An arginine projected from a helix of the target, an archaeal DsrE family protein, beside a hydrophobic patch formed by helical and strand residues. A 78-residue minibinder was modelled across this site.

Target sequence: MKVLFLIMAGRDLPGRLSAALAMAVNSLRASRYEDLKVIFFGPSEEYLGSLGGQDLENLRSLIDSGAVDSACVSVAEKLGVKEKLSALGLKLYPAGEALSKYVNSGYQVISF

Starting binder: SNISAREVDRFFDQLEREVREAGGSPGDRRLIALVRALARQNRDPIGLVQAFNQAAERNPDVKKAEDIFFRLFREHFA

This is the structural model for those sequences.
Amino acid sequence: MKVLFLIMAGRDLPGRLSAALAMAVNSLRASRYEDLKVIFFGPSEEYLGSLGGQDLENLRSLIDSGAVDSACVSVAEKLGVKEKLSALGLKLYPAGEALSKYVNSGYQVISF
Amino acid sequence: SNISAREVDRFFDQLEREVREAGGSPGDRRLIALVRALARQNRDPIGLVQAFNQAAERNPDVKKAEDIFFRLFREHFA
Repeated sequence: MKVLFLIMAGRDLPGRLSAALAMAVNSLRASRYEDLKVIFFGPSEEYLGSLGGQDLENLRSLIDSGAVDSACVSVAEKLGVKEKLSALGLKLYPAGEALSKYVNSGYQVISF
Repeated sequence: SNISAREVDRFFDQLEREVREAGGSPGDRRLIALVRALARQNRDPIGLVQAFNQAAERNPDVKKAEDIFFRLFREHFA
């Protein structure tokens, strides 16, 4: 099964964000899925730059492994976080285009 | 990656207990019951998240259950 984690949880749902990041890292390390990709969209984009500790370590691991496709460029623009997200190593891209690519490629979308 | 029925029951028993101790609303309790029922259909970590998302659409104002669910989910299955 190919999975796409659509991670939207932000500052108001930090436990959900933490769980999504940990599950993504552990799933990659254990090869649980045929492929795993991550897209950040919406409230999560405001919060990623404030992460510390294990959450930040997990985010960095995902970015460095190439599992993170992108964060939504339009949301990053609206929130004023484009430079912050780019400094983390995130590609900025239209979420609608990225999401449709994975759905058309047979990825199951799991929202967080 | 399937979670045993016993592990699922243990997880939901703990979730029910912690939500009750945190003063969970009737909405929180309805959410948990629905998530447990949906999770029986697909017992893997993604299945549990999907069950929660489906149940939460039907049960607004369930923030306590959501916080506790994802903390326990991370501890047990992430």

All structures and binding effects described here came from a structure prediction model, not from experiments.

Binder helix 3 lay against the target's Met23, Tyr33 and the strand from Ile110 to Phe112, while helix 4 followed the target helix from Arg16 to Met23. Each variant was compared with the template, the best design at that point. Mutated residues always belong to the binder, and the partners they touched to the target.

V49F enlarged a helix 3 valine that rested on target Phe112. Computed binding went down sharply. No reliable pose emerged, possibly because there was too little room for a second aromatic ring.

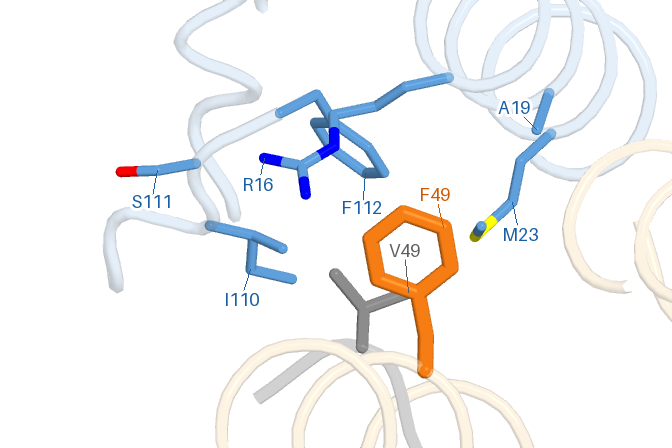
V49F near target Met23, Ile110 and Phe112, with the old side chain gray, the new one orange and target residues blue. Dashes in these pictures mark polar contacts in a single prediction; the text follows the consensus of the predictions, so the two can differ.

F52N+N53R+R74Q replaced Phe52, which grazed target Arg16; Asn53, which hydrogen-bonded to Arg16 and the Ser111 backbone; and Arg74, which lay over Ser18, Ala19 and Ala22. The set was predicted to be strongly deleterious. The binder could not be placed confidently. Repulsion between its new Arg53 and target Arg16 was one plausible cause.

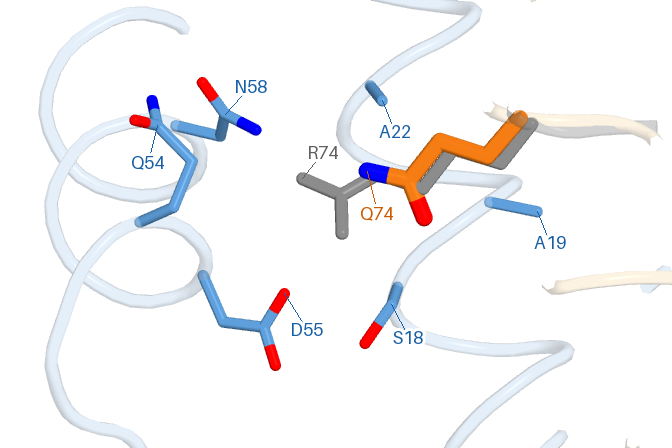
R74Q beside target Ser18, Ala19 and Ala22.

R74K kept the positive charge of that helix 4 arginine over target Ser18, Ala19 and Ala22. It was predicted to stabilize the complex greatly, and the variant became the template. Lysine retained the packing and added a hydrogen bond to Ser18. Its slimmer tip probably suited these small residues better than the broad guanidinium group.

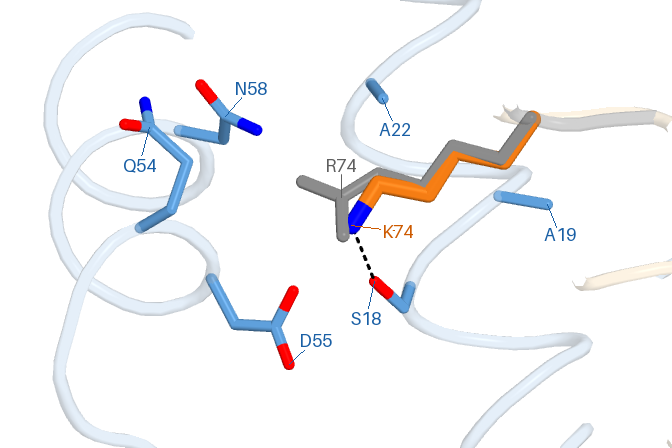
R74K beside target Ser18, Ala19 and Ala22.

In K63R+E66Q+A78R, the old Lys63 had brushed target Asp12, and Glu66 had touched Leu13 and formed a salt bridge with Arg16. The terminal Ala78 had sat against Ala22 and Met23, its backbone hydrogen-bonded to Asn26 and Arg32. Computed binding fell steeply. With no dependable pose, losing the salt bridge and crowding the terminus remained only candidate explanations.

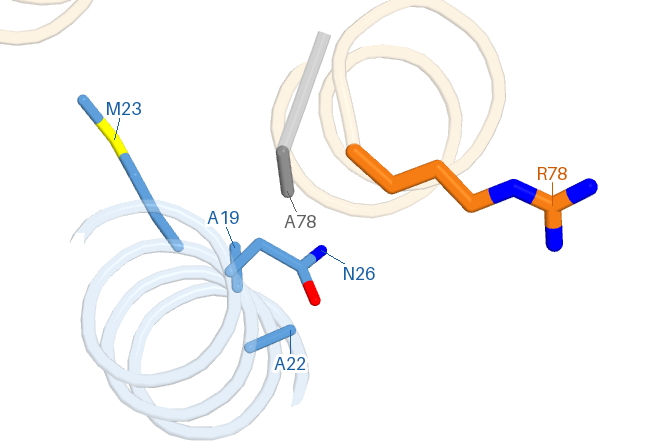
A78R, laid onto the template's pose, near target Ala22, Met23 and Asn26.

E66H changed only the helix 4 glutamate paired with target Arg16. The mutation was predicted to be neutral and was not kept. Histidine still touched Leu13 and hydrogen-bonded to Arg16, while binder Asn53 gained a hydrogen bond to Ser111. These polar contacts may have offset the missing charge.

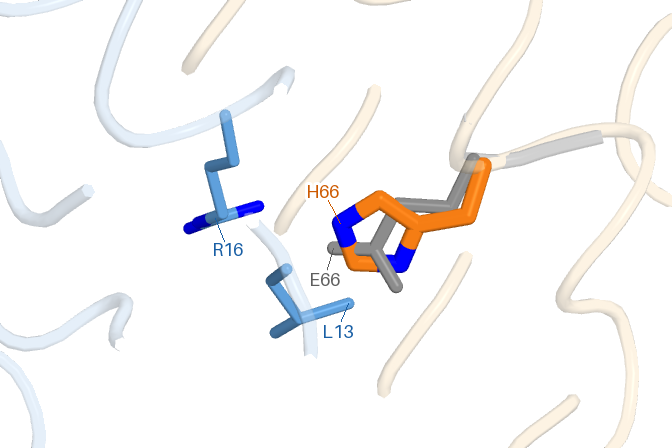
E66H with target Leu13 and Arg16.

E66I+F70I+K74H altered the same glutamate, the phenylalanine lying on target Arg16 and Ala19, and the lysine bonded to Ser18. It was predicted to destabilize the complex severely. The pose became uncertain, perhaps because helix 4 gave up an acid, an aromatic ring and an amine at once.

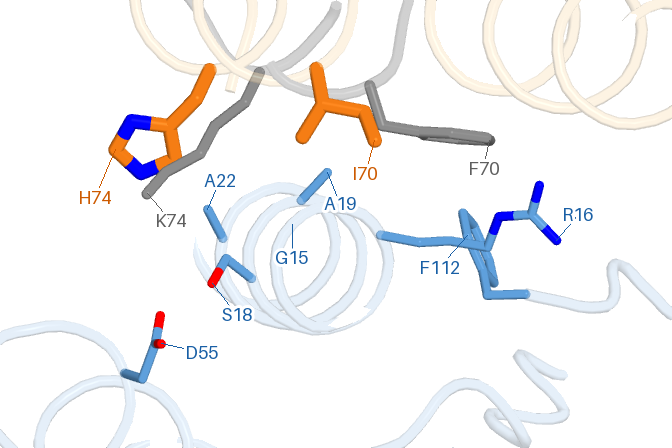
K74H and F70I near target Arg16, Ser18, Ala19 and Phe112.

E66D shortened the acid facing target Leu13 and Arg16 by one carbon. Computed binding went up, and E66D joined R74K in the template. Aspartate preserved both contacts. Nearby, binder Lys63 gained a salt bridge to Asp12 and contact with Leu13, and binder Asp67 hydrogen-bonded to the Gly15 backbone. The shorter side chain may have drawn this end of helix 4 closer.

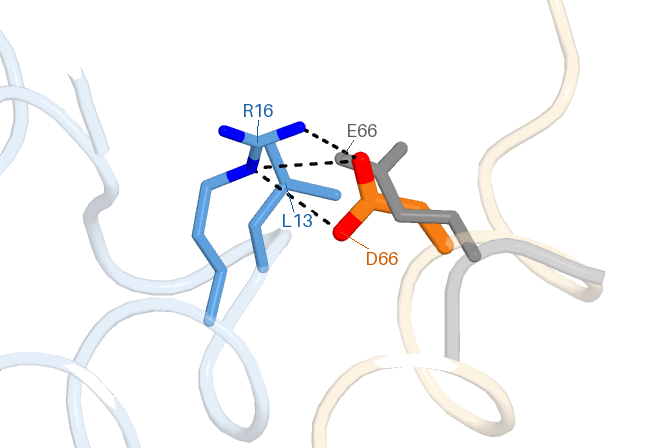
E66D with target Leu13 and Arg16.

K74I put a branched hydrophobe in place of the lysine that bonded to target Ser18 and covered Ala19 and Ala22. This was predicted to be highly deleterious. Isoleucine touched Ser18 and Ala19 but lost the hydrogen bond and Ala22, suggesting that reach and a polar tip mattered. Binder Ala78 also left Met23, although binder Ile46 gained contacts with Phe5 and Met23.

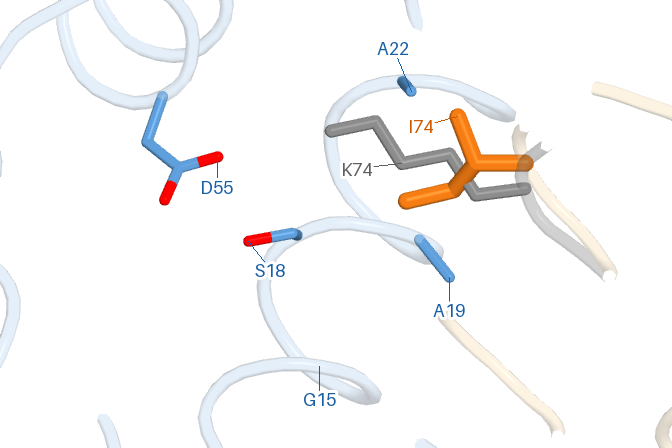
K74I facing target Ser18, Ala19 and Ala22.

K63R+D67F+F77Y changed the lysine paired with target Asp12, the aspartate bonded to the Gly15 backbone, and a phenylalanine that skimmed Arg32. Computed binding dropped far below the template's. No trustworthy pose remained to explain this, though phenylalanine could not have supplied the aspartate's side-chain hydrogen bond.

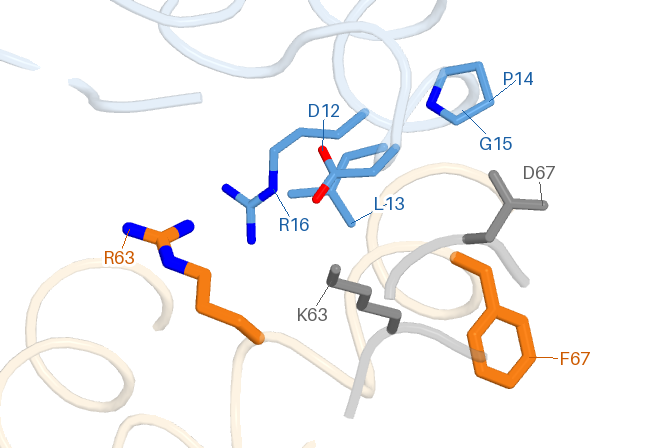
K63R and D67F, laid onto the template's pose, near target Asp12, Leu13 and Gly15.

V49N+Q50K+F52W replaced the valine on target Phe112 and two peripheral residues, Gln50 near Gln108 and Ile110, and Phe52 near Arg16. A large destabilization was predicted. Asn49 touched Ile110 and bonded to the Ser111 backbone but left Phe112, while Lys50 and Trp52 stayed marginal. Binder Lys63 and Asp66 both lost Leu13. The new hydrogen bond apparently did not repay the lost hydrophobic packing.

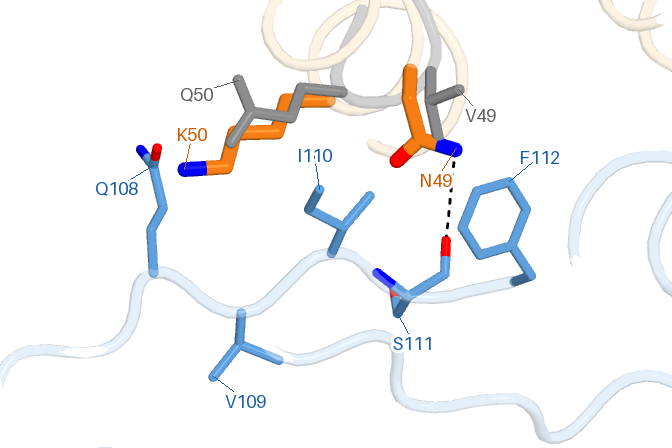
V49N and Q50K along target Gln108 to Phe112.

V49A+N53T+A78L altered the same valine, the asparagine linking target Arg16 and Ser111, and the alanine on Ala22 and Met23. Together they were predicted to be very deleterious. Ala49 touched Met23 instead of Phe112, Thr53 met Arg16 without hydrogen bonding, and Leu78 kept its packing but lost the backbone bonds to Asn26 and Arg32. The loss of polar anchors likely contributed.

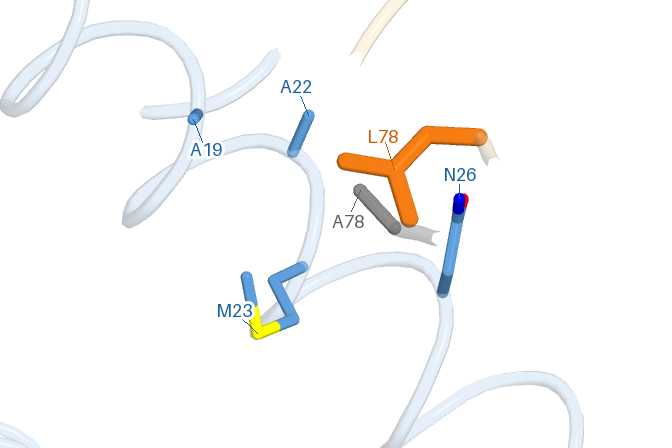
A78L near target Ala22, Met23 and Asn26.

K63E+F70V+K74I reversed the charge facing target Asp12, shrank the residue covering Arg16, Ala19 and Phe112, and removed the amine bonded to Ser18. Computed binding went down heavily, with no convincing pose. K74I had already been costly alone, so the share of the other mutations was unclear.

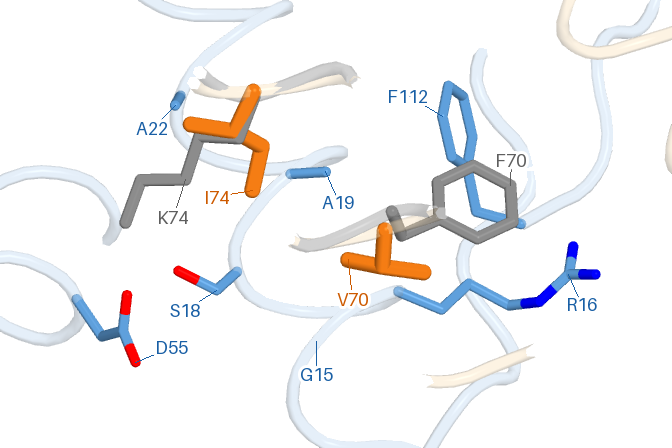
F70V and K74I, laid onto the template's pose, near target Arg16, Ser18, Ala19 and Phe112.

F70Y added a hydroxyl to the helix 4 ring nestled against target Arg16, Ala19 and Phe112. It was predicted to destabilize the complex greatly. The binder had no reliable placement, and the site may have lacked either room or a hydrogen-bond partner for the hydroxyl.

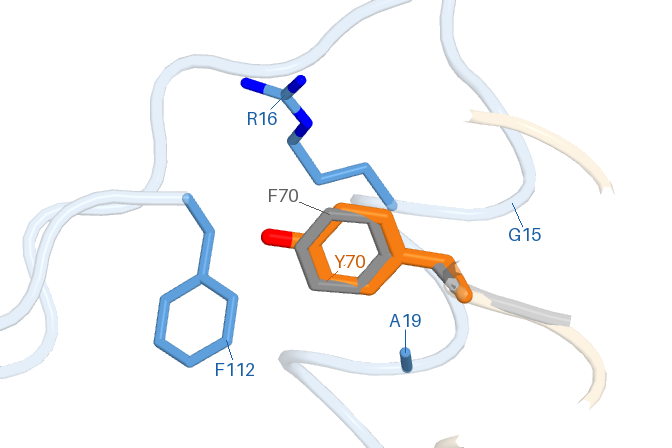
F70Y among target Gly15, Arg16, Ala19 and Phe112.

F52V+N53A+K74L put aliphatic side chains in place of the phenylalanine grazing target Arg16, the asparagine bonded to Arg16 and Ser111, and the lysine bonded to Ser18. The predicted effect was strongly deleterious. The pose was unresolved, plausibly because both interface helices lost hydrogen-bonding groups.

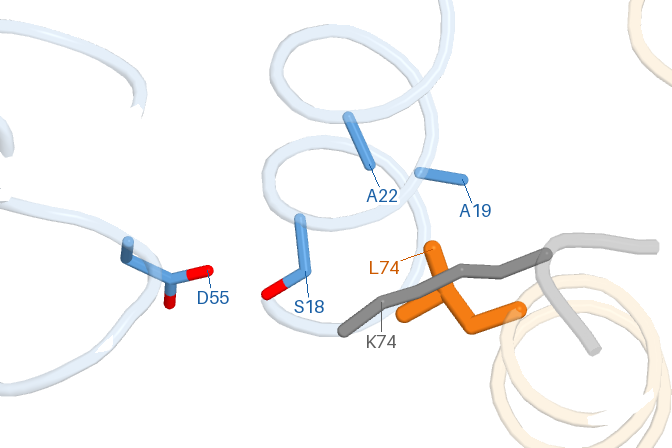
K74L facing target Ser18, Ala19 and Ala22.

P26E+R29L+D44S changed two helix 2 residues and a loop aspartate, none in steady contact with the target. The combination was predicted to be beneficial and was carried into the template. The new residues made no lasting contact either, though binder Arg71 now touched Gly15. The contacts did not readily explain the gain, which may have arisen within the binder's own fold.

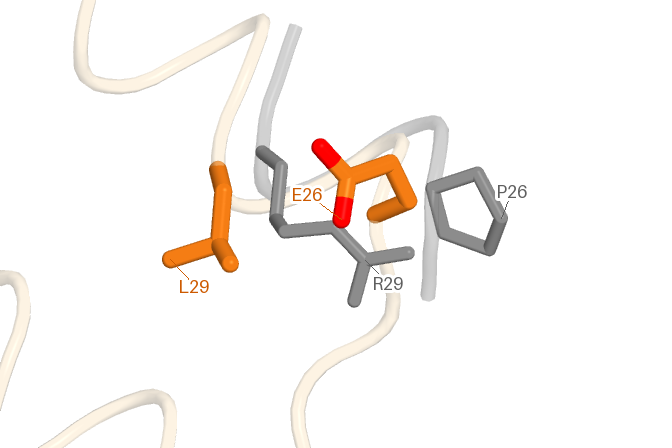
P26E and R29L, with no target residue close enough to be drawn.

I46R+N53L+F70W replaced the isoleucine on target Tyr33 and Ile110, the asparagine bonded to Arg16 and Ser111, and the phenylalanine on Arg16, Ala19 and Phe112. Computed binding declined sharply. Arg46 additionally reached Met1 and Trp70 reached Gly15, but Leu53 made neither hydrogen bond, and binder Lys63 traded its Asp12 salt bridge for a bond to that residue's backbone. Extra bulk seemed a poor substitute for matched polar contacts.

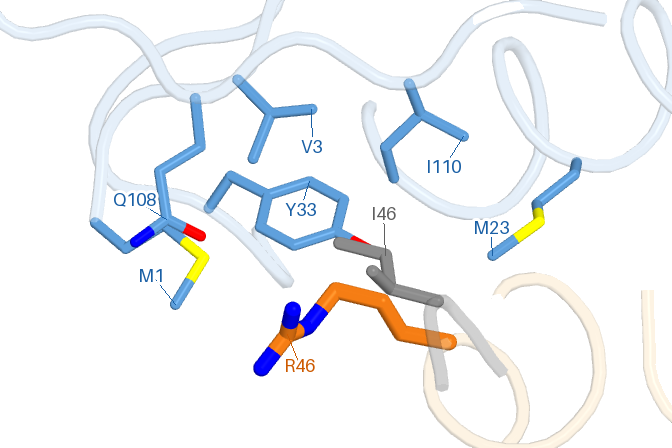
I46R near target Met1, Tyr33 and Ile110.

I46V+V49L+N53Y reshaped helix 3 where Ile46 met target Tyr33 and Ile110, Val49 met Ile110 and Phe112, and Asn53 linked Arg16 and Ser111. It was predicted to be severely destabilizing. Val46 hardly reached its partners, Leu49 kept only Phe112, and Tyr53 retained the Ser111 backbone bond but merely leaned on Arg16. The helix 4 salt bridge to Asp12 and hydrogen bond to Gly15 also disappeared, suggesting that the binder had shifted.

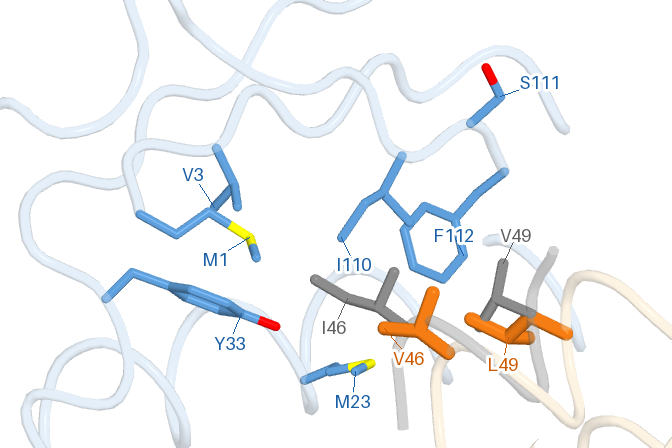
I46V and V49L near target Tyr33, Ile110 and Phe112.

A78L alone enlarged the terminal alanine that touched target Ala22 and Met23 and bonded through its backbone to Asn26 and Arg32. Computed binding went down. Leucine added contact with Ala19, but the Arg32 bond was lost and binder Lys74 no longer packed against Ser18. The larger residue probably displaced the terminus.

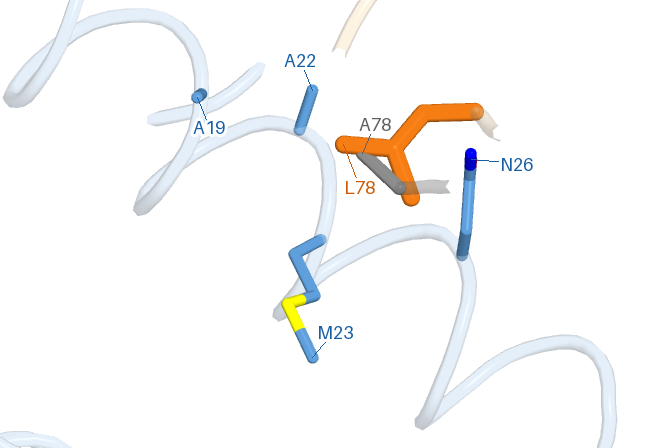
A78L beside target Ala19, Ala22, Met23 and Asn26.

The best design carried P26E+R29L+D44S+E66D+R74K, with a confidently modelled interface and predicted binding far above that of the start.

Final binder: SNISAREVDRFFDQLEREVREAGGSEGDLRLIALVRALARQNRSPIGLVQAFNQAAERNPDVKKADDIFFRLFKEHFA

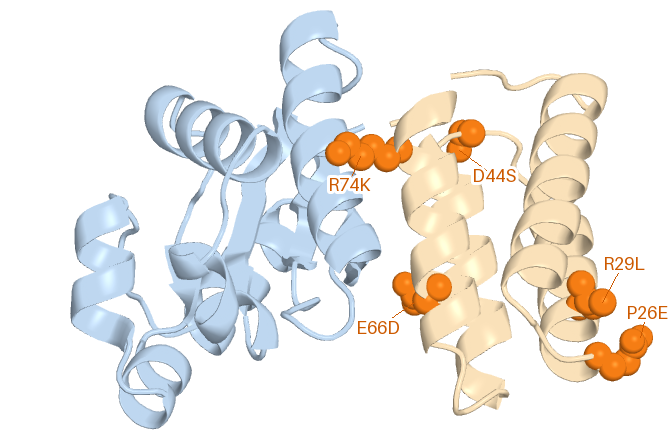
The final complex, with the target pale blue, the binder pale orange and side chains differing from the start as orange spheres.

The predictions favored a binder with closely fitted hydrophobes: Pro45 and Phe73 on target Met23, Ile46 on Tyr33 and Ile110, Val49 on Ile110 and Phe112, and Phe70 against Arg16, Ala19 and Phe112. Target Arg16 was best served by a short acid at binder position 66 and by Asn53, which also held the Ser111 backbone. Along helix 4, the preferred design paired Lys63 with Asp12, Asp67 with the Gly15 backbone and Lys74 with Ser18, then ended in a small Ala78 whose backbone met Asn26 and Arg32.

Single mutations argued against phenylalanine at binder position 49, tyrosine at 70, isoleucine or arginine at 74, and leucine at 78. Replacing Ile46, Asn53, Lys63 or Asp67 also looked unfavorable, but those positions changed only in combinations, as did the favored P26E+R29L+D44S, so their individual contributions to predicted binding remained unsettled.